How does an antibody grip a surface that is greasy and acidic at once? This site on the target offers V68, P70, P89, P90 and M92, which call for nonpolar contact, while E51, E54 and D71 bring negative charge and Y49 adds an aromatic ring. The binder has to satisfy both characters side by side.

The target is bacterial mannose-6-phosphate isomerase, a cupin-superfamily enzyme that interconverts mannose 6-phosphate and fructose 6-phosphate; the sequence shown may be one domain of it. Every structure here is a prediction, and every binding outcome is judged from the interface in that prediction, not from an experiment.

Target sequence: MSEAVVSPVQRVRTVPKPWGHEEIFALVEGRFCGKTLHVKAGHSLSLQYHEVKEEVIAVQSGNALVEVGPDATALTELRLGPGDSLHLPPGMVHRVTAIDDLVLLEASTTELDDVVRLEDRYGREGTSAP

Starting antibody Fv, VH and VL: VH: QVQLVQSGAEVKKPGASVKVSCKASGYTFTSYGISWVRQAPGQGLEWMGVIYSDGITGYAQKLQGRVTMTTDTSTSTAYMELRSLRSDDTAVYYCARALKAAMDVWGQGTTVTVSS VL: DIQMTQSPSSLSASVGDRVTITCRASEDIDKELSWYQQKPGKAPKLLIYAADNLETGVPSRFSGSGSGTDFTLTISSLQPEDFATYYCQQRKARWTFGQGTKLEIK

Predicted starting complex, target first:
Amino acid sequence: MSEAVVSPVQRVRTVPKPWGHEEIFALVEGRFCGKTLHVKAGHSLSLQYHEVKEEVIAVQSGNALVEVGPDATALTELRLGPGDSLHLPPGMVHRVTAIDDLVLLEASTTELDDVVRLEDRYGREGTSAP
Amino acid sequence: QVQLVQSGAEVKKPGASVKVSCKASGYTFTSYGISWVRQAPGQGLEWMGVIYSDGITGYAQKLQGRVTMTTDTSTSTAYMELRSLRSDDTAVYYCARALKAAMDVWGQGTTVTVSS
Amino acid sequence: DIQMTQSPSSLSASVGDRVTITCRASEDIDKELSWYQQKPGKAPKLLIYAADNLETGVPSRFSGSGSGTDFTLTISSLQPEDFATYYCQQRKARWTFGQGTKLEIK
């Protein structure tokens, strides 16, 4: 009698980014996605929103300046430190800037390519490119 | 079924305030913004502002300082308050759910009449 | 604010006609534009979002196109139920509407 057992243990997937990298530690398609984002001090994510993707970000370590609003002309600045979290519903324009070396946790829905970039320091405006 | 149900018609005098409610059902209220739009008799649509349940707002420039939008997540209700009313604030006031950079579900409208 | 100018302000057309309504933004809004239909006494209804995406349940005779400052709503074969006023709206900054286009059948 032989039983083939497939290991359920998977390696975390790393995605390089211009500002650092992200680690996708959970992906159950159509249900949820979990990421850790490592953002180098002084770097920023794009000013962006999602059409369908809903997310919450939380600071694990470091400090973030987060701009949020319904559009780019109505941004509120928030300072997030360890233990703080912020809900980013679909359509909410946001930008995260690392004040120092920043580790963010992200929980989201699974629309990974759903990014509308309004501004980007790294030349990715109007794209969903990594 | 996604639905937005607004409070009833209001008659106000100049200088007063009005607060219109918009009760949402059939979806996760905190996942979307609520936008407010008004339409004066015989006129086009005028965007007033948007609110998300965490208190983040954006207001039309001409209404800045006169309008306040709030939500009550326990009742899934959005509110729009317009202060210092003038006769040209007479309009039908709509709420709408903000999705995909658009307003996909609309309330039935609330008529506000401002007359001396 | 970004001004949205619609053309024409009104038009008459026959059932079966192709109808085109245009919207011009005073500055570049990329594809941050939606189209709405409003019938008398009713709330507006979303037709097109992000310039060219058809909302679920909207008939395929409706289409949108454009990017930047110039946008078009097209009805490929006009039906009697398409009598309405049509509005464009930009959502790049303070979500302003165009002044509307009244479409009259016949």

Residues are numbered sequentially along each chain, not by an antibody scheme. In the starting model, VH S31 hydrogen-bonds to target E54. VH V50, Y52 and I56 cover the nonpolar patch around P70 and M92, and VH A101 rests on target Y49. VL E32 hydrogen-bonds to Y49 and packs against it, while the backbone of VL R94 hydrogen-bonds to D71. This is the first working design.

Problem: VH I56, in CDR-H2, packs against target V68, G69 and M92. VL E32, in CDR-L1, holds Y49. What happens with VH I56->G and VL E32->Y together?

Solution: The variant ranks far lower, so the working design stays. Neither new residue is placed confidently. Glycine has no side chain to fill a nonpolar patch, and tyrosine lacks glutamate's charge; either loss may contribute.

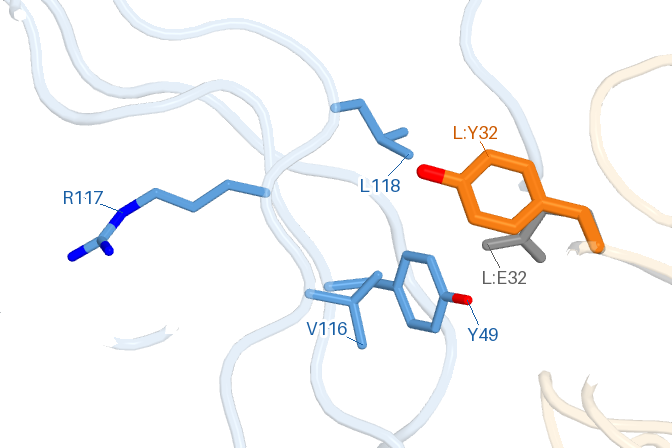
Close-up of VL E32->Y laid onto the earlier design's pose, old side chain gray, new one orange, and target Y49, V116, R117 and L118 blue. Dashes in these pictures mark polar contacts in a single prediction; the description keeps to bonds found in a majority of the models.

Problem: VH S31, in CDR-H1, hydrogen-bonds to target E54. VH G58, in CDR-H2, only grazes P70 and A74. Can the design take VH S31->P with VH G58->E?

Solution: Binding is predicted to be impaired, by a large margin, and the working design is kept. The model settles on no reliable position for either residue. Proline lacks serine's hydroxyl, a likely cost beside E54.

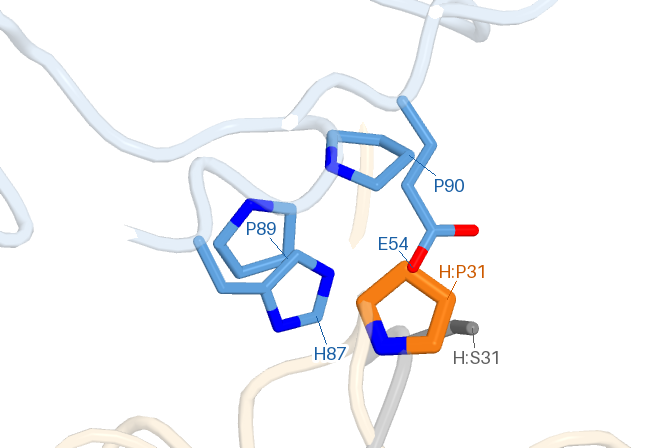
Close-up of VH S31->P laid onto the earlier design's pose, with target E54, H87, P89 and P90.

Problem: VH L99, in CDR-H3, lightly touches target E51. VL R94, in CDR-L3, uses its backbone to hydrogen-bond to D71. What do VH L99->N and VL R94->E do?

Solution: This variant ranks far lower and is dropped. The new contacts cannot be read with confidence. A plausible reason is charge: glutamate puts a negative group near the acidic D71, where arginine was positive.

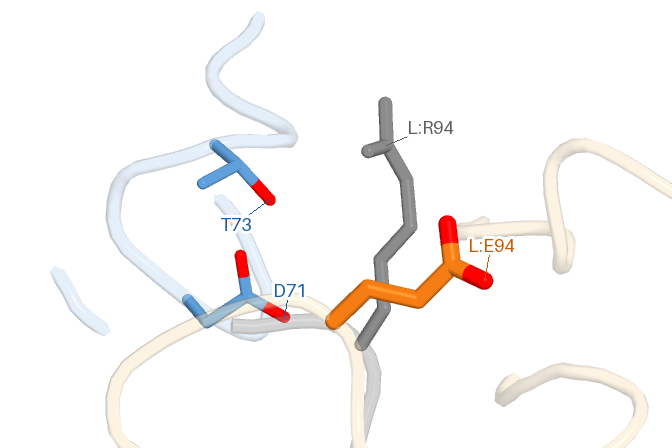
Close-up of VL R94->E laid onto the earlier design's pose, with target D71 and T73.

Problem: Two nonpolar residues in VH change to other nonpolar ones: I56->L, at the V68, G69 and M92 patch, and L99->M, near E51. Is similar chemistry enough?

Solution: Apparently not, as the variant is predicted to impair binding severely. The working design is unchanged. Both new placements are uncertain, and the contacts do not explain so large a drop; side-chain shape may matter as well as greasiness.

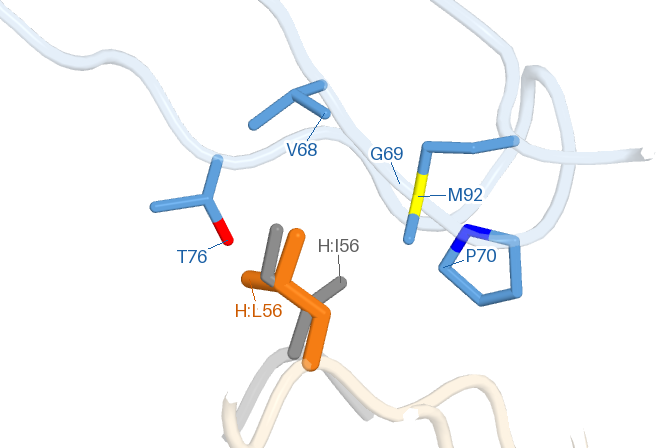
Close-up of VH I56->L, with target V68, G69, P70, T76 and M92.

Problem: In CDR-L3, VL R94 bonds to target D71 through its backbone, and its neighbor W95 brushes P70 and D71. How does the pair VL R94->Q and W95->D fare?

Solution: It ranks far lower, and the earlier residues are retained. Neither replacement has a dependable pose. The pair removes a positive charge and adds a negative one close to D71, which probably disfavors the contact.

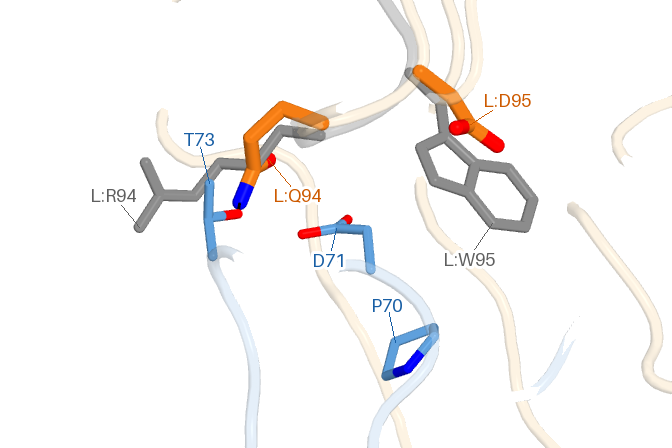
Close-up of VL R94->Q and W95->D, with target P70, D71 and T73.

Problem: VL E32 both hydrogen-bonds to and packs on target Y49, while VL A93, in CDR-L3, sits lightly by D71 and T73. What follows from VL E32->W and A93->Y?

Solution: A much poorer ranking follows, and the working design holds. The modelled contacts of both residues are unreliable. Tryptophan is aromatic but cannot replace glutamate's charge, and the bulk of Y93 may add strain; the two effects cannot be separated.

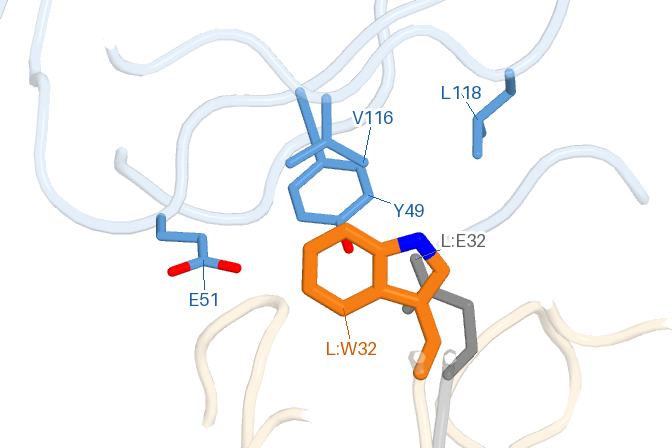
Close-up of VL E32->W laid onto the earlier design's pose, with target Y49, E51, V116 and L118.

Problem: VH S31 hydrogen-bonds to target E54. VL K92, in CDR-L3, skims D71 and A72. Would VH S31->N and VL K92->N, both still polar, serve as well?

Solution: The prediction says no: the variant ranks far lower and is not carried forward. No trustworthy contacts emerge for either asparagine. Losing lysine's positive charge near D71 is one likely factor.

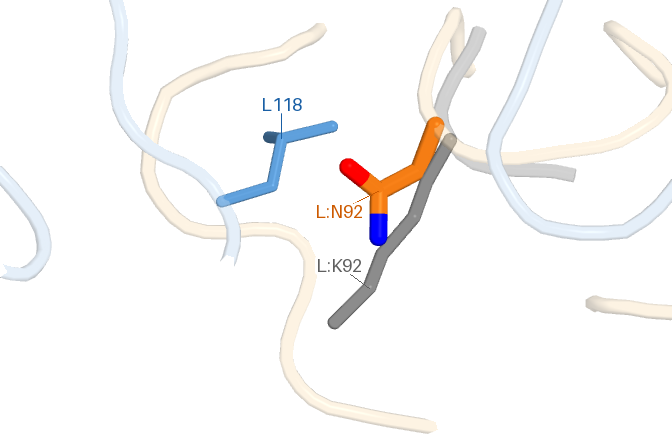
Close-up of VL K92->N laid onto the earlier design's pose, with target L118.

Problem: Both changes fall in CDR-H2: VH D54->N, where the aspartate lightly meets target H87, and VH G58->S, where the glycine skirts P70 and A74. What is the effect?

Solution: The variant ranks lower, though not drastically so, and the working design remains. The positions of N54 and S58 are uncertain. Aspartate's negative charge near H87 is gone, and serine is larger than glycine, but the contacts do not show which matters.

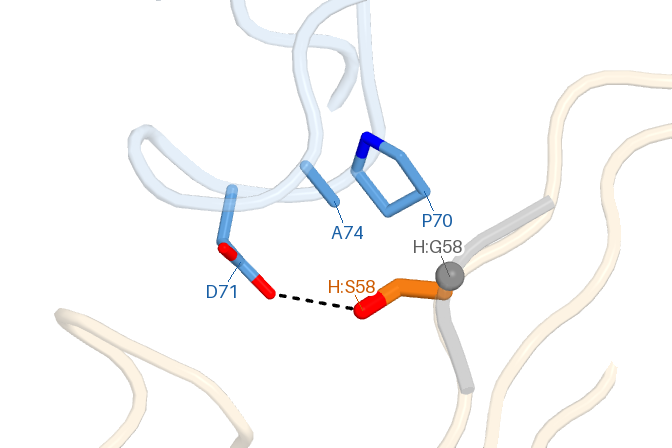
Close-up of VH G58->S, with target P70, D71 and A74.

Problem: VH S31 hydrogen-bonds to target E54, and VH Y52, in CDR-H2, packs on P70, P89 and M92. What if they become VH S31->D and Y52->F?

Solution: Predicted binding is badly impaired, so both original residues stay. The new side chains lack a confident placement. Aspartate beside E54 sets two negative charges near each other, which offers a reasonable explanation.

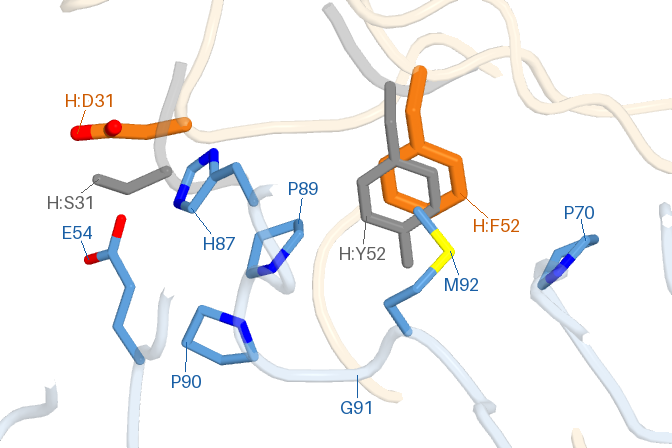
Close-up of VH Y52->F and S31->D, with target E54, P70, H87, P89, P90, G91 and M92.

Problem: VH T30, in CDR-H1, has slight contact with target H87, and VL W95 has slight contact with P70 and D71. Does VH T30->Q with VL W95->F help or hurt?

Solution: The variant ranks higher and becomes the working design. Q30 still only grazes H87, and F95 makes no steady target contact. Elsewhere, VH L99 now packs on P90 and VL R94 gains a hydrogen bond to T73. Phenylalanine is smaller than tryptophan yet still aromatic, which may let the loop settle, though the two changes cannot be credited separately.

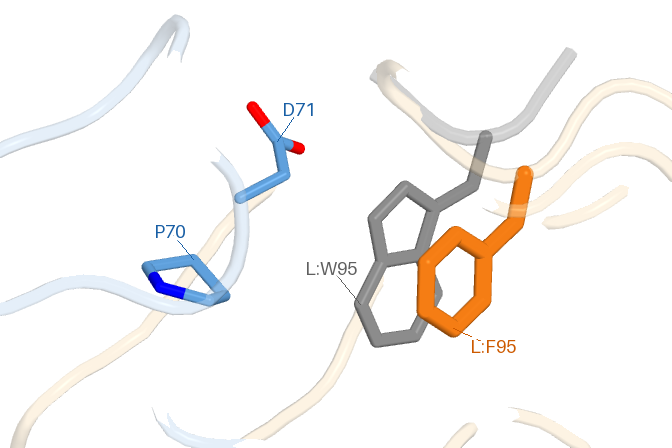
Close-up of VL W95->F, with target P70 and D71.

Problem: On this new background, VH Y52 packs on target P70, P89 and M92, and VH G58 comes close to P70. What do VH Y52->F and G58->A bring?

Solution: They bring a far lower ranking, and the working design is retained. Yet F52 keeps all three contacts, A58 packs on P70, and VH I56 reaches P70 too. The visible loss is VL R94's hydrogen bond to T73. Phenylalanine also lacks tyrosine's hydroxyl, but the contacts only partly account for the drop.

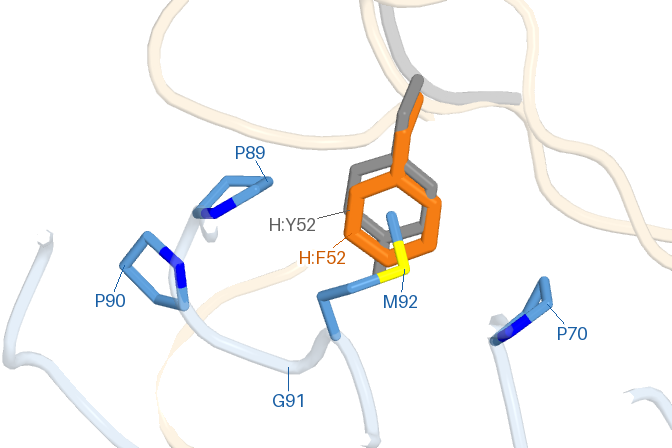
Close-up of VH Y52->F, with target P70, P89, P90, G91 and M92.

Problem: VH D54 has faint contact with target H87 and M92, while VH L99 packs on P90. How does the design respond to VH D54->N and L99->A?

Solution: It responds poorly: the variant ranks far lower and is set aside. Neither new residue is confidently posed. Alanine offers much less nonpolar surface to P90 than leucine, a likely part of the cost.

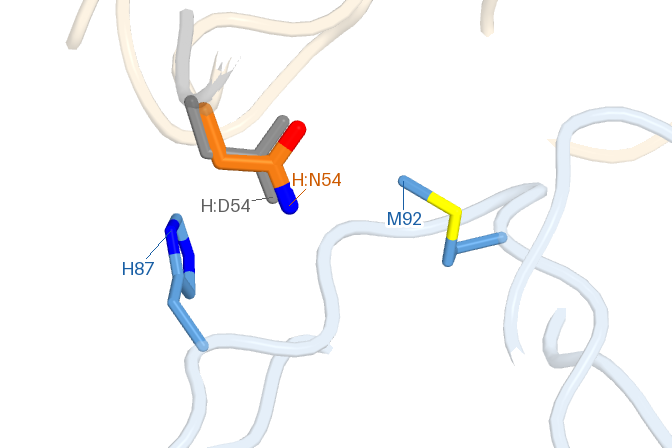
Close-up of VH D54->N laid onto the earlier design's pose, with target H87 and M92.

Problem: Here VH D54->G removes a side chain that lightly meets target H87 and M92, and VL K92->R alters one that skims D71 and A72. Where does this leave binding?

Solution: Binding is predicted to improve, and this variant is the new working design. G54 has no steady contact, R92 lightly touches D71 and L118, and VH L99 no longer packs on P90. Arginine keeps the positive charge near D71, which may help, but the pair cannot be untangled.

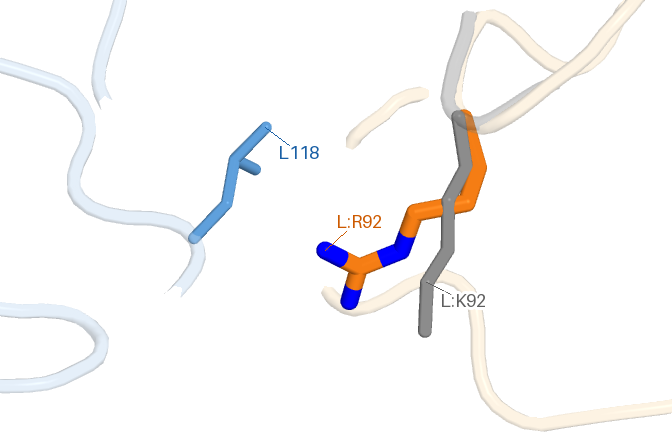
Close-up of VL K92->R, with target L118.

Problem: VH S31 still hydrogen-bonds to target E54 and VH Y52 still covers P70, P89 and M92. What becomes of the interface with VH S31->Y and Y52->S?

Solution: The variant ranks far lower, leaving the working design in place. Both modelled positions are doubtful. Serine is too small and polar to replace tyrosine's broad ring over the prolines and methionine, probably a major loss.

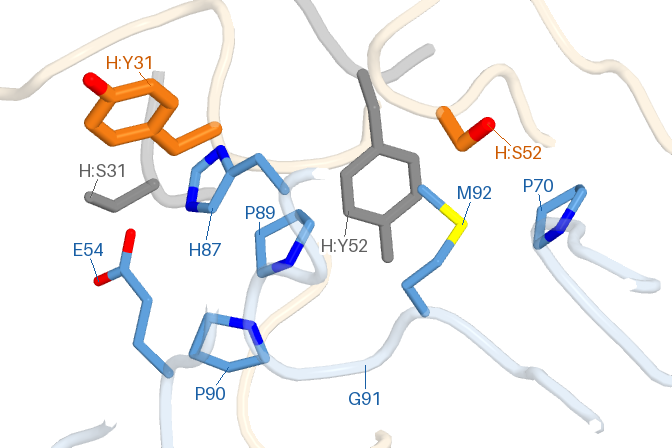
Close-up of VH Y52->S and S31->Y, with target E54, P70, H87, P89, P90, G91 and M92.

Problem: VH Y32, in CDR-H1, lightly touches target P89 and P90, and VL D30, in CDR-L1, has no steady contact. What results from VH Y32->T and VL D30->S?

Solution: The variant ranks higher and is carried forward. T32 just brushes P89, and S30 still has no steady contact. Meanwhile VH L99 packs on P90 and VL E32 packs on Y49. The smaller threonine may leave L99 more room, though the paired change hides each contribution.

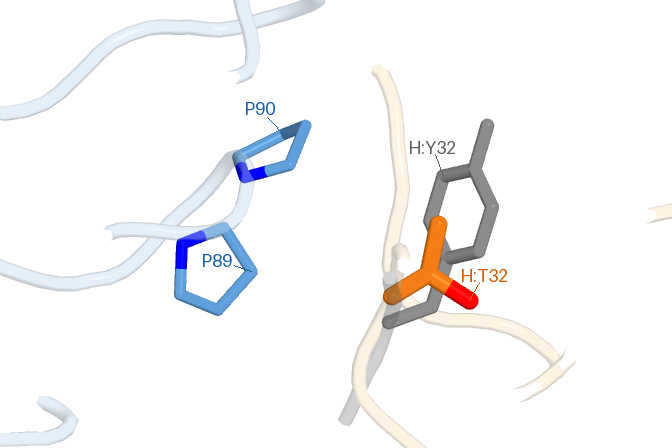
Close-up of VH Y32->T, with target P89 and P90.

This last variant is the overall best, and it ranks far higher than the starting design. It carries VH T30->Q, Y32->T and D54->G, with VL D30->S, K92->R and W95->F.

Final VH and VL: VH: QVQLVQSGAEVKKPGASVKVSCKASGYTFQSTGISWVRQAPGQGLEWMGVIYSGGITGYAQKLQGRVTMTTDTSTSTAYMELRSLRSDDTAVYYCARALKAAMDVWGQGTTVTVSS VL: DIQMTQSPSSLSASVGDRVTITCRASEDISKELSWYQQKPGKAPKLLIYAADNLETGVPSRFSGSGSGTDFTLTISSLQPEDFATYYCQQRRARFTFGQGTKLEIK

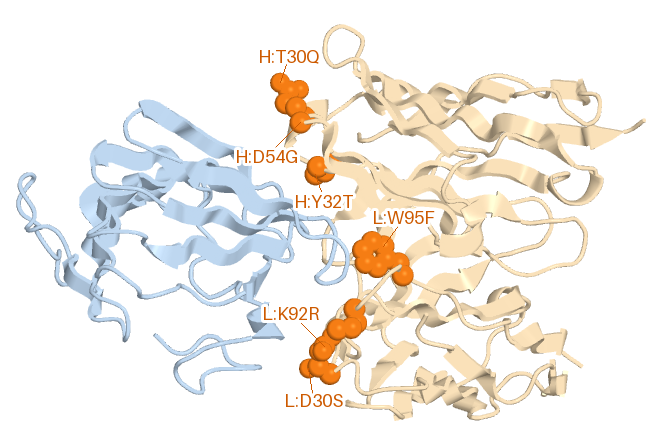
The whole final complex, target pale blue and binder pale orange, with side chains that differ from the start as orange spheres.

What does this target want from a binder? The predictions favor a nonpolar core in VH: I56 against V68, G69 and M92, Y52 across P70, P89 and M92, and L99 on P90. Even close substitutes there, I56->L, L99->M and Y52->F, appear only in variants that rank far lower, always alongside another change.

Around that core, the predictions favor small, polar S31 hydrogen-bonded to E54, and an acidic E32 in VL on Y49. Near D71, positive charge looks useful: R94 is best left alone, while K92 appears in a better variant as arginine and a worse one as asparagine. VL R91 also packs on Y49 and hydrogen-bonds through its side chain to the backbone of G91.

The edges seem more forgiving, since VH T30, Y32 and D54 and VL D30 and W95 all change in variants that rank higher. Forgiving does not mean free: VH D54->N and VL W95->D occur only in poorer ones. The predictions advise against added negative charge near E54 or D71, lost nonpolar surface over the prolines and M92, and side chains at VH G58. Because every variant pairs two changes, these are leanings for single positions, not proofs.